# Mutating a minibinder against an ATP-binding cassette domain

The target is an ATP-binding cassette domain-containing protein from the Terrabacteria group.

Target sequence: MILVENIDRCNSGKIVVNKIEVTKLNDDELTDYRRNYVGFIFQFYNLIQNLTVLENVEVVSNISKTPLKTDEILKAVGMFDKRYRFPKELSGGEQQRVSIARAVVKNPKLLLCDEPTGALDFLTSREILKLLQKVNEDFKTTILMITHNTAISHMAHRIYKIKNWRSYYFLQKYFLEFYKFFIISYTIIMVIGNIKKGVIFYAR

Starting binder sequence: SRRERFRRYARRSIRRLRRLVRSGDLSDEEYRALGAMLQGIYDVAGDLDPDDRRELDRVAEEYRRRYEEAQRRAR

Backbone model:
Amino acid sequence: MILVENIDRCNSGKIVVNKIEVTKLNDDELTDYRRNYVGFIFQFYNLIQNLTVLENVEVVSNISKTPLKTDEILKAVGMFDKRYRFPKELSGGEQQRVSIARAVVKNPKLLLCDEPTGALDFLTSREILKLLQKVNEDFKTTILMITHNTAISHMAHRIYKIKNWRSYYFLQKYFLEFYKFFIISYTIIMVIGNIKKGVIFYAR
Amino acid sequence: SRRERFRRYARRSIRRLRRLVRSGDLSDEEYRALGAMLQGIYDVAGDLDPDDRRELDRVAEEYRRRYEEAQRRAR
């Protein structure tokens, strides 16, 4: 069981990801860091509607420094057989699997998920969470998930509670350039992966 | 081609974002939705025309200004 820590008392501190202290990076370095090492998964997928499943992943692969093989990623998320379909032809769970494939293909060190199961039914939510665990196991990607759903906390290695805008601002400043998180009393950060080598948050 | 379809989609998305960002006072949910759209386009921005990239940068700056103003008012 991962200790639940309260991170809402600090708007300063140190974030280290794979021995890189991201809190020391300037704006241009942060932009580069996000492009190369951070993948994003959104509640509502943000797939390019006039591109196929394969093409949605290829757009990211083609601009990635060290991309993973697209066919292998699509097989890993169970979407290879539908690689020529368009997003509107897919279920919500299938769209989320493509979104995960697109985020993972750049070979990120950190995967940020904003309510990745929030639009999905319970059974589909469990499938997506198992897929995220598999992504961590297969690719060693640390997964940081922002959610209100405490029922899934048992799948995390660490849980951090967000109680106020200071913790929200700190996370957003360094990892989520454009997001406004929806903060309520039950907002948590779940971590799947090795926290000692990944992201370190300070609560103050 | 894929690149041409991507560039058409991206241009339309940037224009839509510009209109939405400028459309008035945005709710918290609207900022979240627009922020997700912006982040999604920046994740794939490597293939954009220079003109489209400049417009994206202008839209993102306007978004940031309005977001910061909304945060100050909420306090």

Every structure and outcome here comes from computer prediction rather than laboratory measurement.

## Candidate 1

Q: What do A36P and G46P do to the starting binder?

A: They are expected to reduce affinity. Binder A36 lies against target F42 and Y179, and its backbone hydrogen-bonds to target N46. No reliable complex is predicted for the variant, perhaps because both prolines fall in helix 2, where they would interrupt backbone hydrogen bonding. The starting design remains the running best.

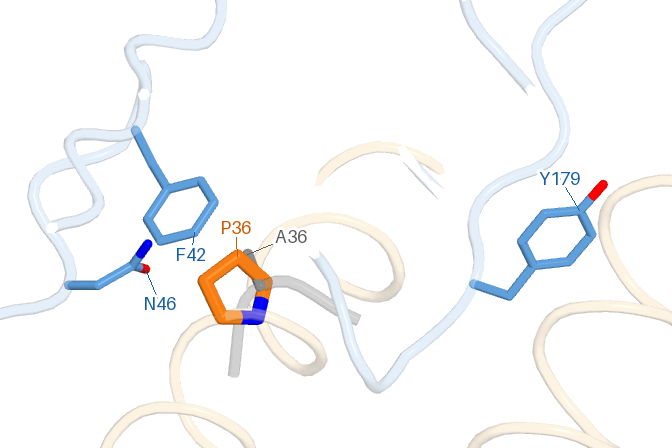
A36P near target F42, N46 and Y179, with the old side chain gray, the new one orange and target residues blue. Each close-up shows one of several predicted models, with close polar atoms joined by dashes; the text counts only contacts that most of the models share.

## Candidate 2

Q: How does the binder fare with R5K, R32H, Y63W and Y67F?

A: Predicted affinity falls, and the binding mode becomes uncertain. Binder R5 and R32 originally form salt bridges with target E55 and D114, while binder Y63 and Y67 meet target F178 and K180, respectively. Histidine is shorter than arginine and mostly neutral, so it may lose the D114 bridge, although any of the four mutations could be responsible.

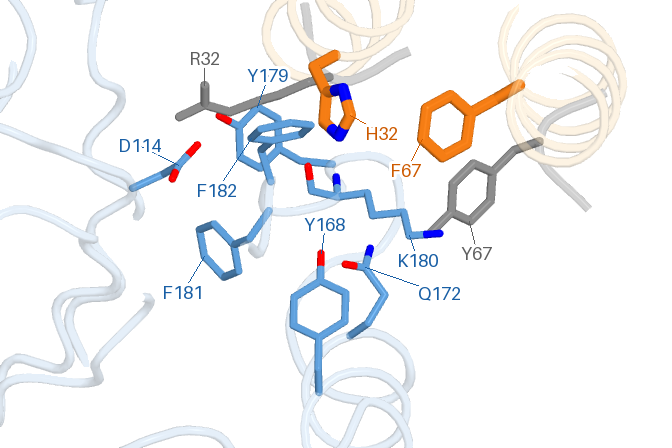
R32H and Y67F with target D114, K180 and nearby residues.

## Candidate 3

Q: What follows from R5V, Y9V, Y31D and R64Q?

A: Computed binding goes down, with no dependable placement on the target. In helix 1, binder R5 and Y9 cover target I48, N50 and L51, which short valines would probably struggle to reach. The set also removes the charges that pair binder R5 and R64 with target E55 and E177.

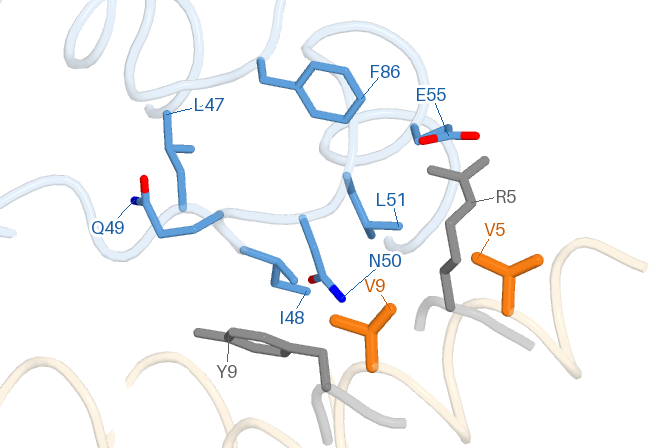
Y9V and R5V beside target I48, N50, L51 and E55.

## Candidate 4

Q: What happens when A36P is paired with D43E?

A: The pair is computed to be unfavorable. Binder D43 only grazes target F40, I63 and K106, and glutamate keeps its charge. That makes the mid-helix proline the likelier cause, though no trustworthy complex is available to confirm it.

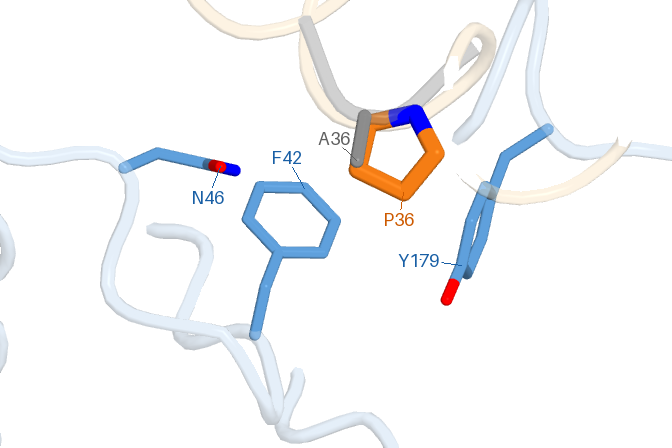
A36P among target F42, N46 and Y179.

## Candidate 5

Q: How do F6L, E29A, M37W and D43P affect the binder?

A: They are predicted to be harmful, leaving its position unresolved. Binder F6 rests on hydrophobic target I48 and V59, while the other three positions make only glancing contact. Leucine may cover that patch less fully, and proline may distort helix 2.

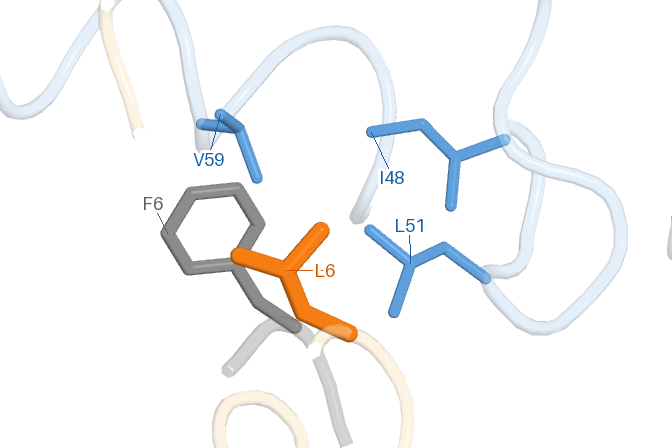
F6L next to target I48, L51 and V59.

## Candidate 6

Q: What is the effect of D28E, E29V, L38Q and D47F?

A: Predicted affinity drops. Of these binder residues, only L38 has a substantial contact, with target F178. A polar glutamine plausibly suits that aromatic ring less well, but the variant's fit is too uncertain to tell.

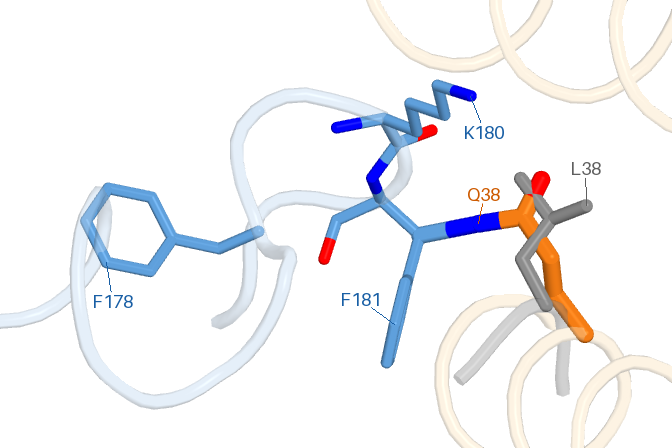
L38Q with target F178, K180 and F181.

## Candidate 7

Q: And if the binder carries D28N and L38Y?

A: This pair is expected to reduce affinity, and no convincing complex emerges. Binder D28 has no consistent target partner, which points toward position 38. Tyrosine could be too bulky for the space leucine occupies beside target F178.

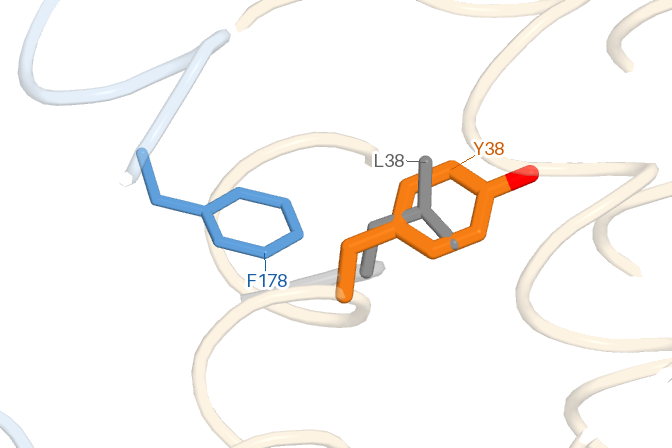
L38Y beside target F178.

## Candidate 8

Q: What comes of combining Y9F and R32S?

A: Computed binding goes down, without a well-defined arrangement. Phenylalanine retains the ring that binder Y9 lays against target I48 and N50. Serine cannot replace the salt bridge from binder R32 to target D114, so it seems the more damaging mutation.

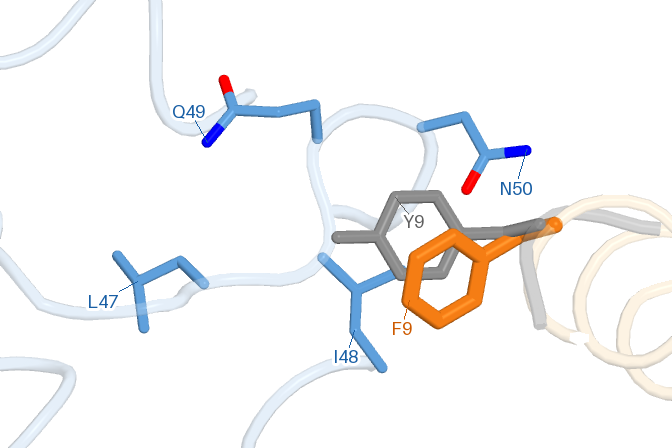
Y9F, overlaid on the earlier pose, near target I48, Q49 and N50.

## Candidate 9

Q: How does the binder respond to R32K and D43N?

A: Predicted affinity falls, and its placement is unclear. Lysine preserves the positive charge facing target D114, so charge alone may not suffice: arginine reaches farther and offers more hydrogen bonds. Neutralizing binder D43, which lies close to target K106, could also contribute.

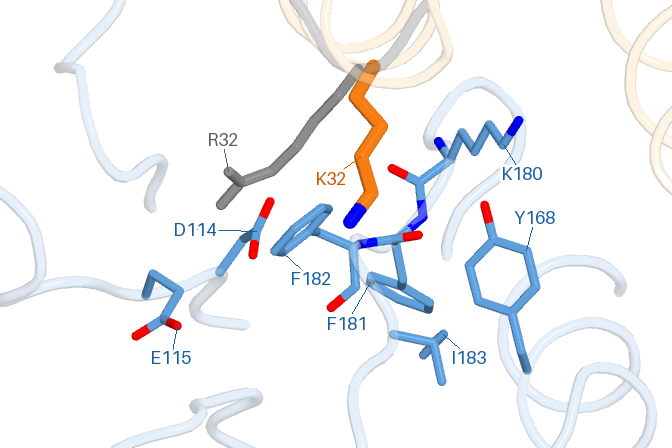
R32K, overlaid on the earlier pose, near target D114 and E115.

## Candidate 10

Q: What do G35A, Y42Q, R64E and R75Q do together?

A: They are computed to be unfavorable and yield no credible complex. Binder Y42 and R64 both lean on target F178, and R64 also pairs with target E177. Losing an aromatic ring and putting an acid opposite an acid are both plausible costs.

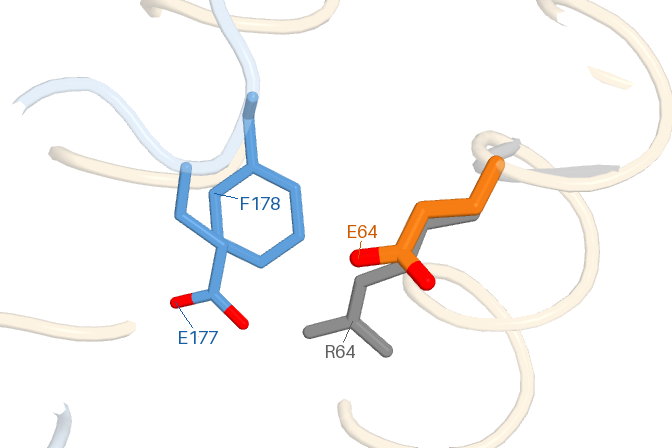
R64E, overlaid on the earlier pose, beside target E177 and F178.

## Candidate 11

Q: What is the outcome of R2E with R64D?

A: Computed binding declines, and the model cannot place the binder with confidence. Binder R2 and R64 originally meet target E55 and E177. Reversing both charges probably turns attraction into repulsion.

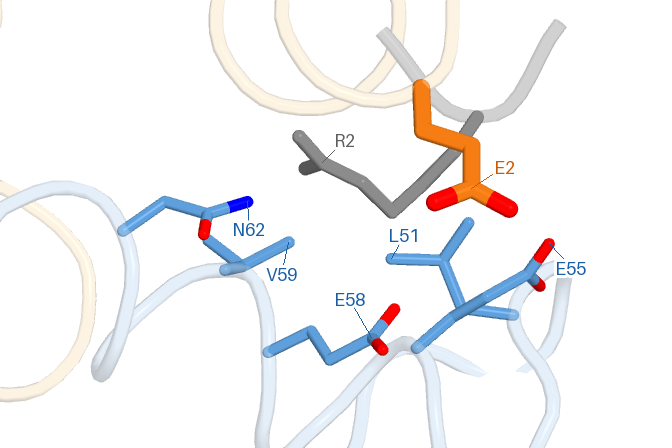
R2E with target L51, E55, E58, V59 and N62.

## Candidate 12

Q: What happens with R32N and A36N?

A: They are predicted to be harmful, with an uncertain bound structure. Asparagine at binder position 32 cannot form a salt bridge with target D114. At position 36 it may crowd target F42 and Y179, where a small alanine fits. The starting design is still the running best.

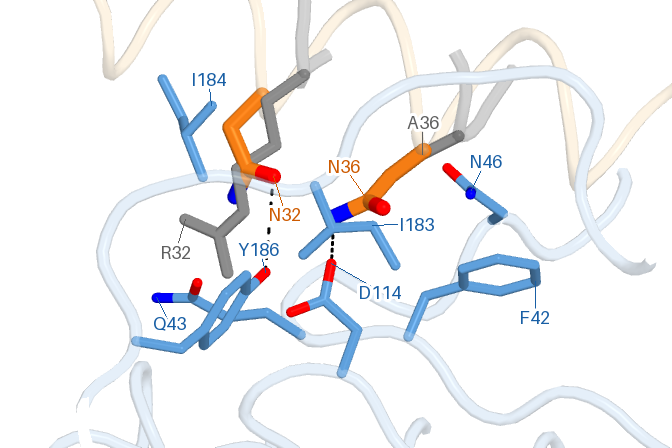
A36N and R32N near target F42, N46 and D114.

## Candidate 13

Q: How does the binder fare with V44I and E68L?

A: Predicted affinity rises. Binder I44 keeps valine's contact with target V59 and adds V60. In helix 3, binder E68 has no steady partner, whereas L68 lies against target K173 and L176. Added hydrophobic contact probably helps, though neither mutation is tested alone.

The binder also shifts. Its R32 gains target F44 and a hydrogen bond to S185, and its L38 and Y42 now meet target F181. Binder F6 loses target I48, A36 loses Y179, and R5 loses a backbone hydrogen bond to N50. Both mutations carry forward into the new running best.

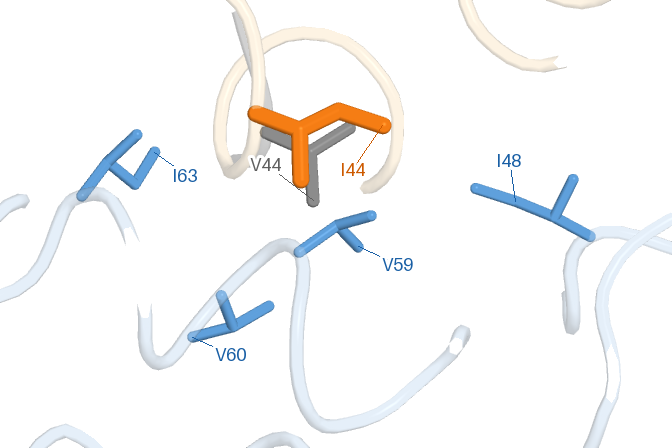
V44I with target I48, V59, V60 and I63.

## Candidate 14

Q: What do A36P and G46P do to this running best?

A: They are expected to reduce affinity sharply, and no reliable complex results. Binder A36 still touches target F42 and hydrogen-bonds to N46 through its backbone, while binder G46 has no stable partner. Disruption of helix 2 is again a reasonable explanation.

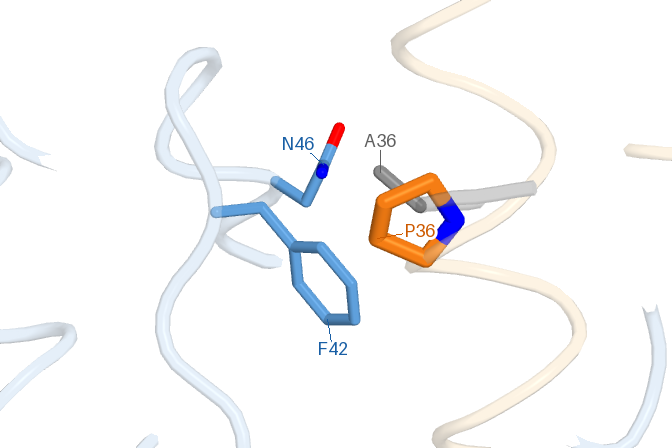
A36P beside target F42 and N46.

## Candidate 15

Q: What follows from R12M, A36I, L38M and L68V?

A: Computed binding goes down steeply, leaving the fit unresolved. Hydrophobicity alone seems insufficient. Branched isoleucine may crowd target F42, methionine may fit target F181 less snugly, and valine may fall short of target K173 and L176.

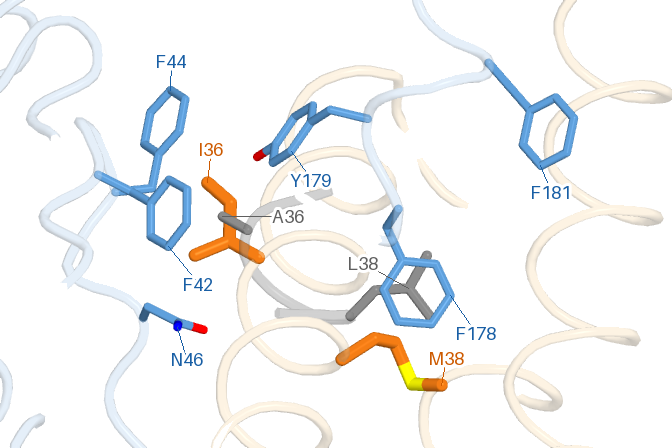
A36I and L38M near target F42, N46 and F181.

## Candidate 16

Q: What is the effect of R32D, A36R, Y42F and I44T?

A: The set is computed to be highly unfavorable, with no dependable binding mode. Binder R32 anchors a network involving target Q43, F44, D114, I183 and S185, and aspartate would likely repel D114. Arginine is also much larger than binder A36, and threonine brings a hydroxyl toward hydrophobic target V59 and V60.

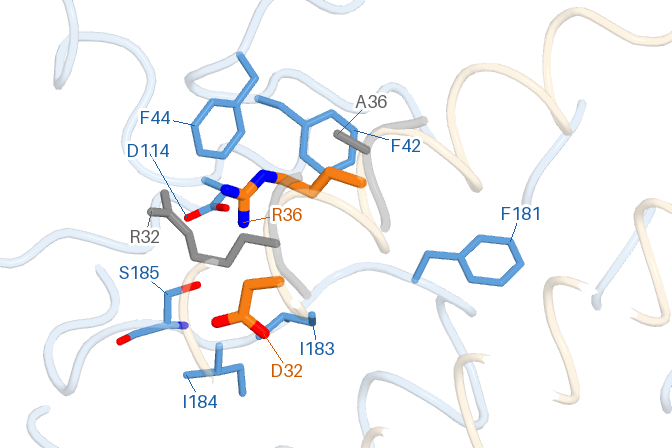
R32D and A36R, overlaid on the earlier pose, near target F42, F44 and D114.

## Candidate 17

Q: What happens with Y42F, I44A, E61D and Q71L?

A: They are expected to enhance affinity greatly. Binder Q71 touches only target Y169, but L71 nestles against Y168, Y169 and Q172, a largely aromatic surface suited to leucine. Binder F42 keeps target F181 and adds K180. Binder A44 retains only target V59, so bulk there appears unnecessary, and position 61 has no steady contact before or after.

Elsewhere, binder R2 gains target V59, F6 regains I48, and R5 recovers its backbone bond to N50. Hydrogen bonds from binder R32 to target S185 and from A36 to N46 disappear. No single mutation can take the credit, and all four carry forward into the running best.

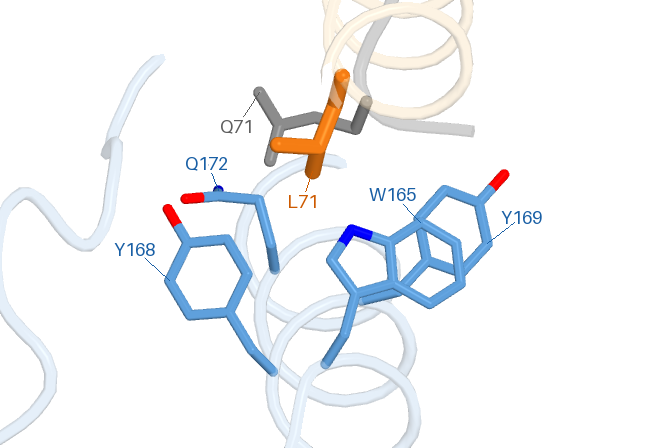
Q71L with target W165, Y168, Y169 and Q172.

## Candidate 18

Q: How do R2A and G35A affect the running best?

A: Predicted affinity falls markedly. Binder R2 spans target L51, E55 and V59 and forms a salt bridge with E58, whereas alanine keeps only E55. Binder A35 gains target Y179 and F6 gains V59, but Y9 loses Q49, and both R32 and A33 lose target F44. The missing arginine may explain the drop, or the added methyl may nudge helix 2. Neither mutation is kept.

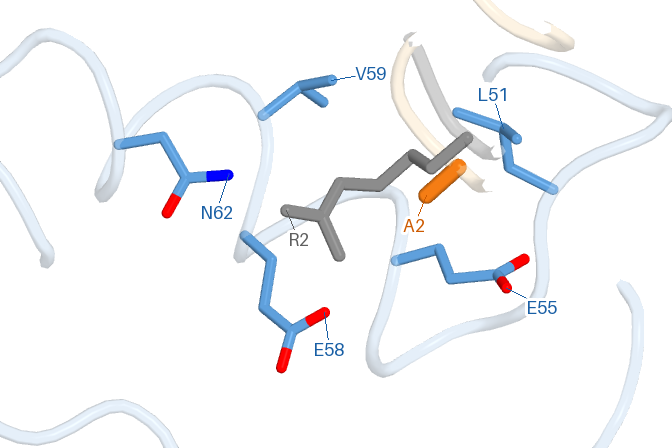
R2A with target L51, E55, E58, V59 and N62.

## What this target wants

The best design overall is candidate 17, with far higher predicted affinity than the start and a confidently modelled interface. It carries Y42F, V44A, E61D, E68L and Q71L.

Final binder sequence: SRRERFRRYARRSIRRLRRLVRSGDLSDEEYRALGAMLQGIFDAAGDLDPDDRRELDRVADEYRRRYLEALRRAR

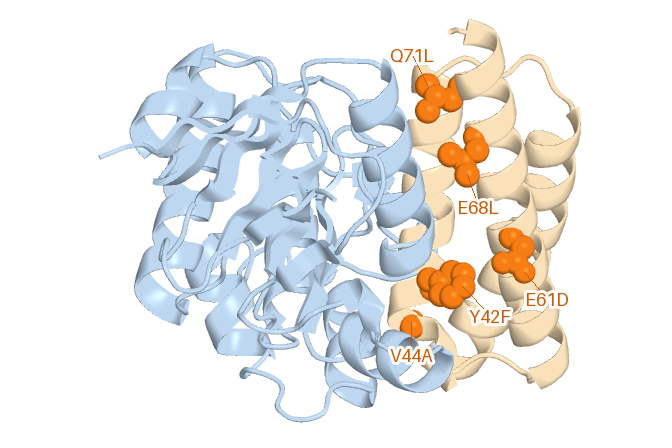
The final complex, with the target pale blue, the binder pale orange and side chains that differ from the start as orange spheres.

Because the mutations come in groups, preferences at single positions are inferences. In helix 1, the predictions favor arginines at binder positions 2 and 5, facing target E58 and E55, and aromatic rings at 6 and 9 over target I48.

In helix 2, they favor R32 against target D114 and D43 against target R102. Small residues suit positions 35 and 36, as with glycine and alanine here. Binder L38 and F42, joined by Y63 from helix 3, surround target F181. Position 44 accommodates a nonpolar side chain, even a small one, beside target V59.

In helix 3, the predictions favor leucines at 68 and 71. With binder R64, Y67, R72 and R75, they cover the target surface formed by W165, Y168, Y169, Q172 and L176.

The changes to avoid, on these predictions, are prolines in helix 2, larger residues at 36, replacements for R32 or L38, and acidic side chains at 2 or 64.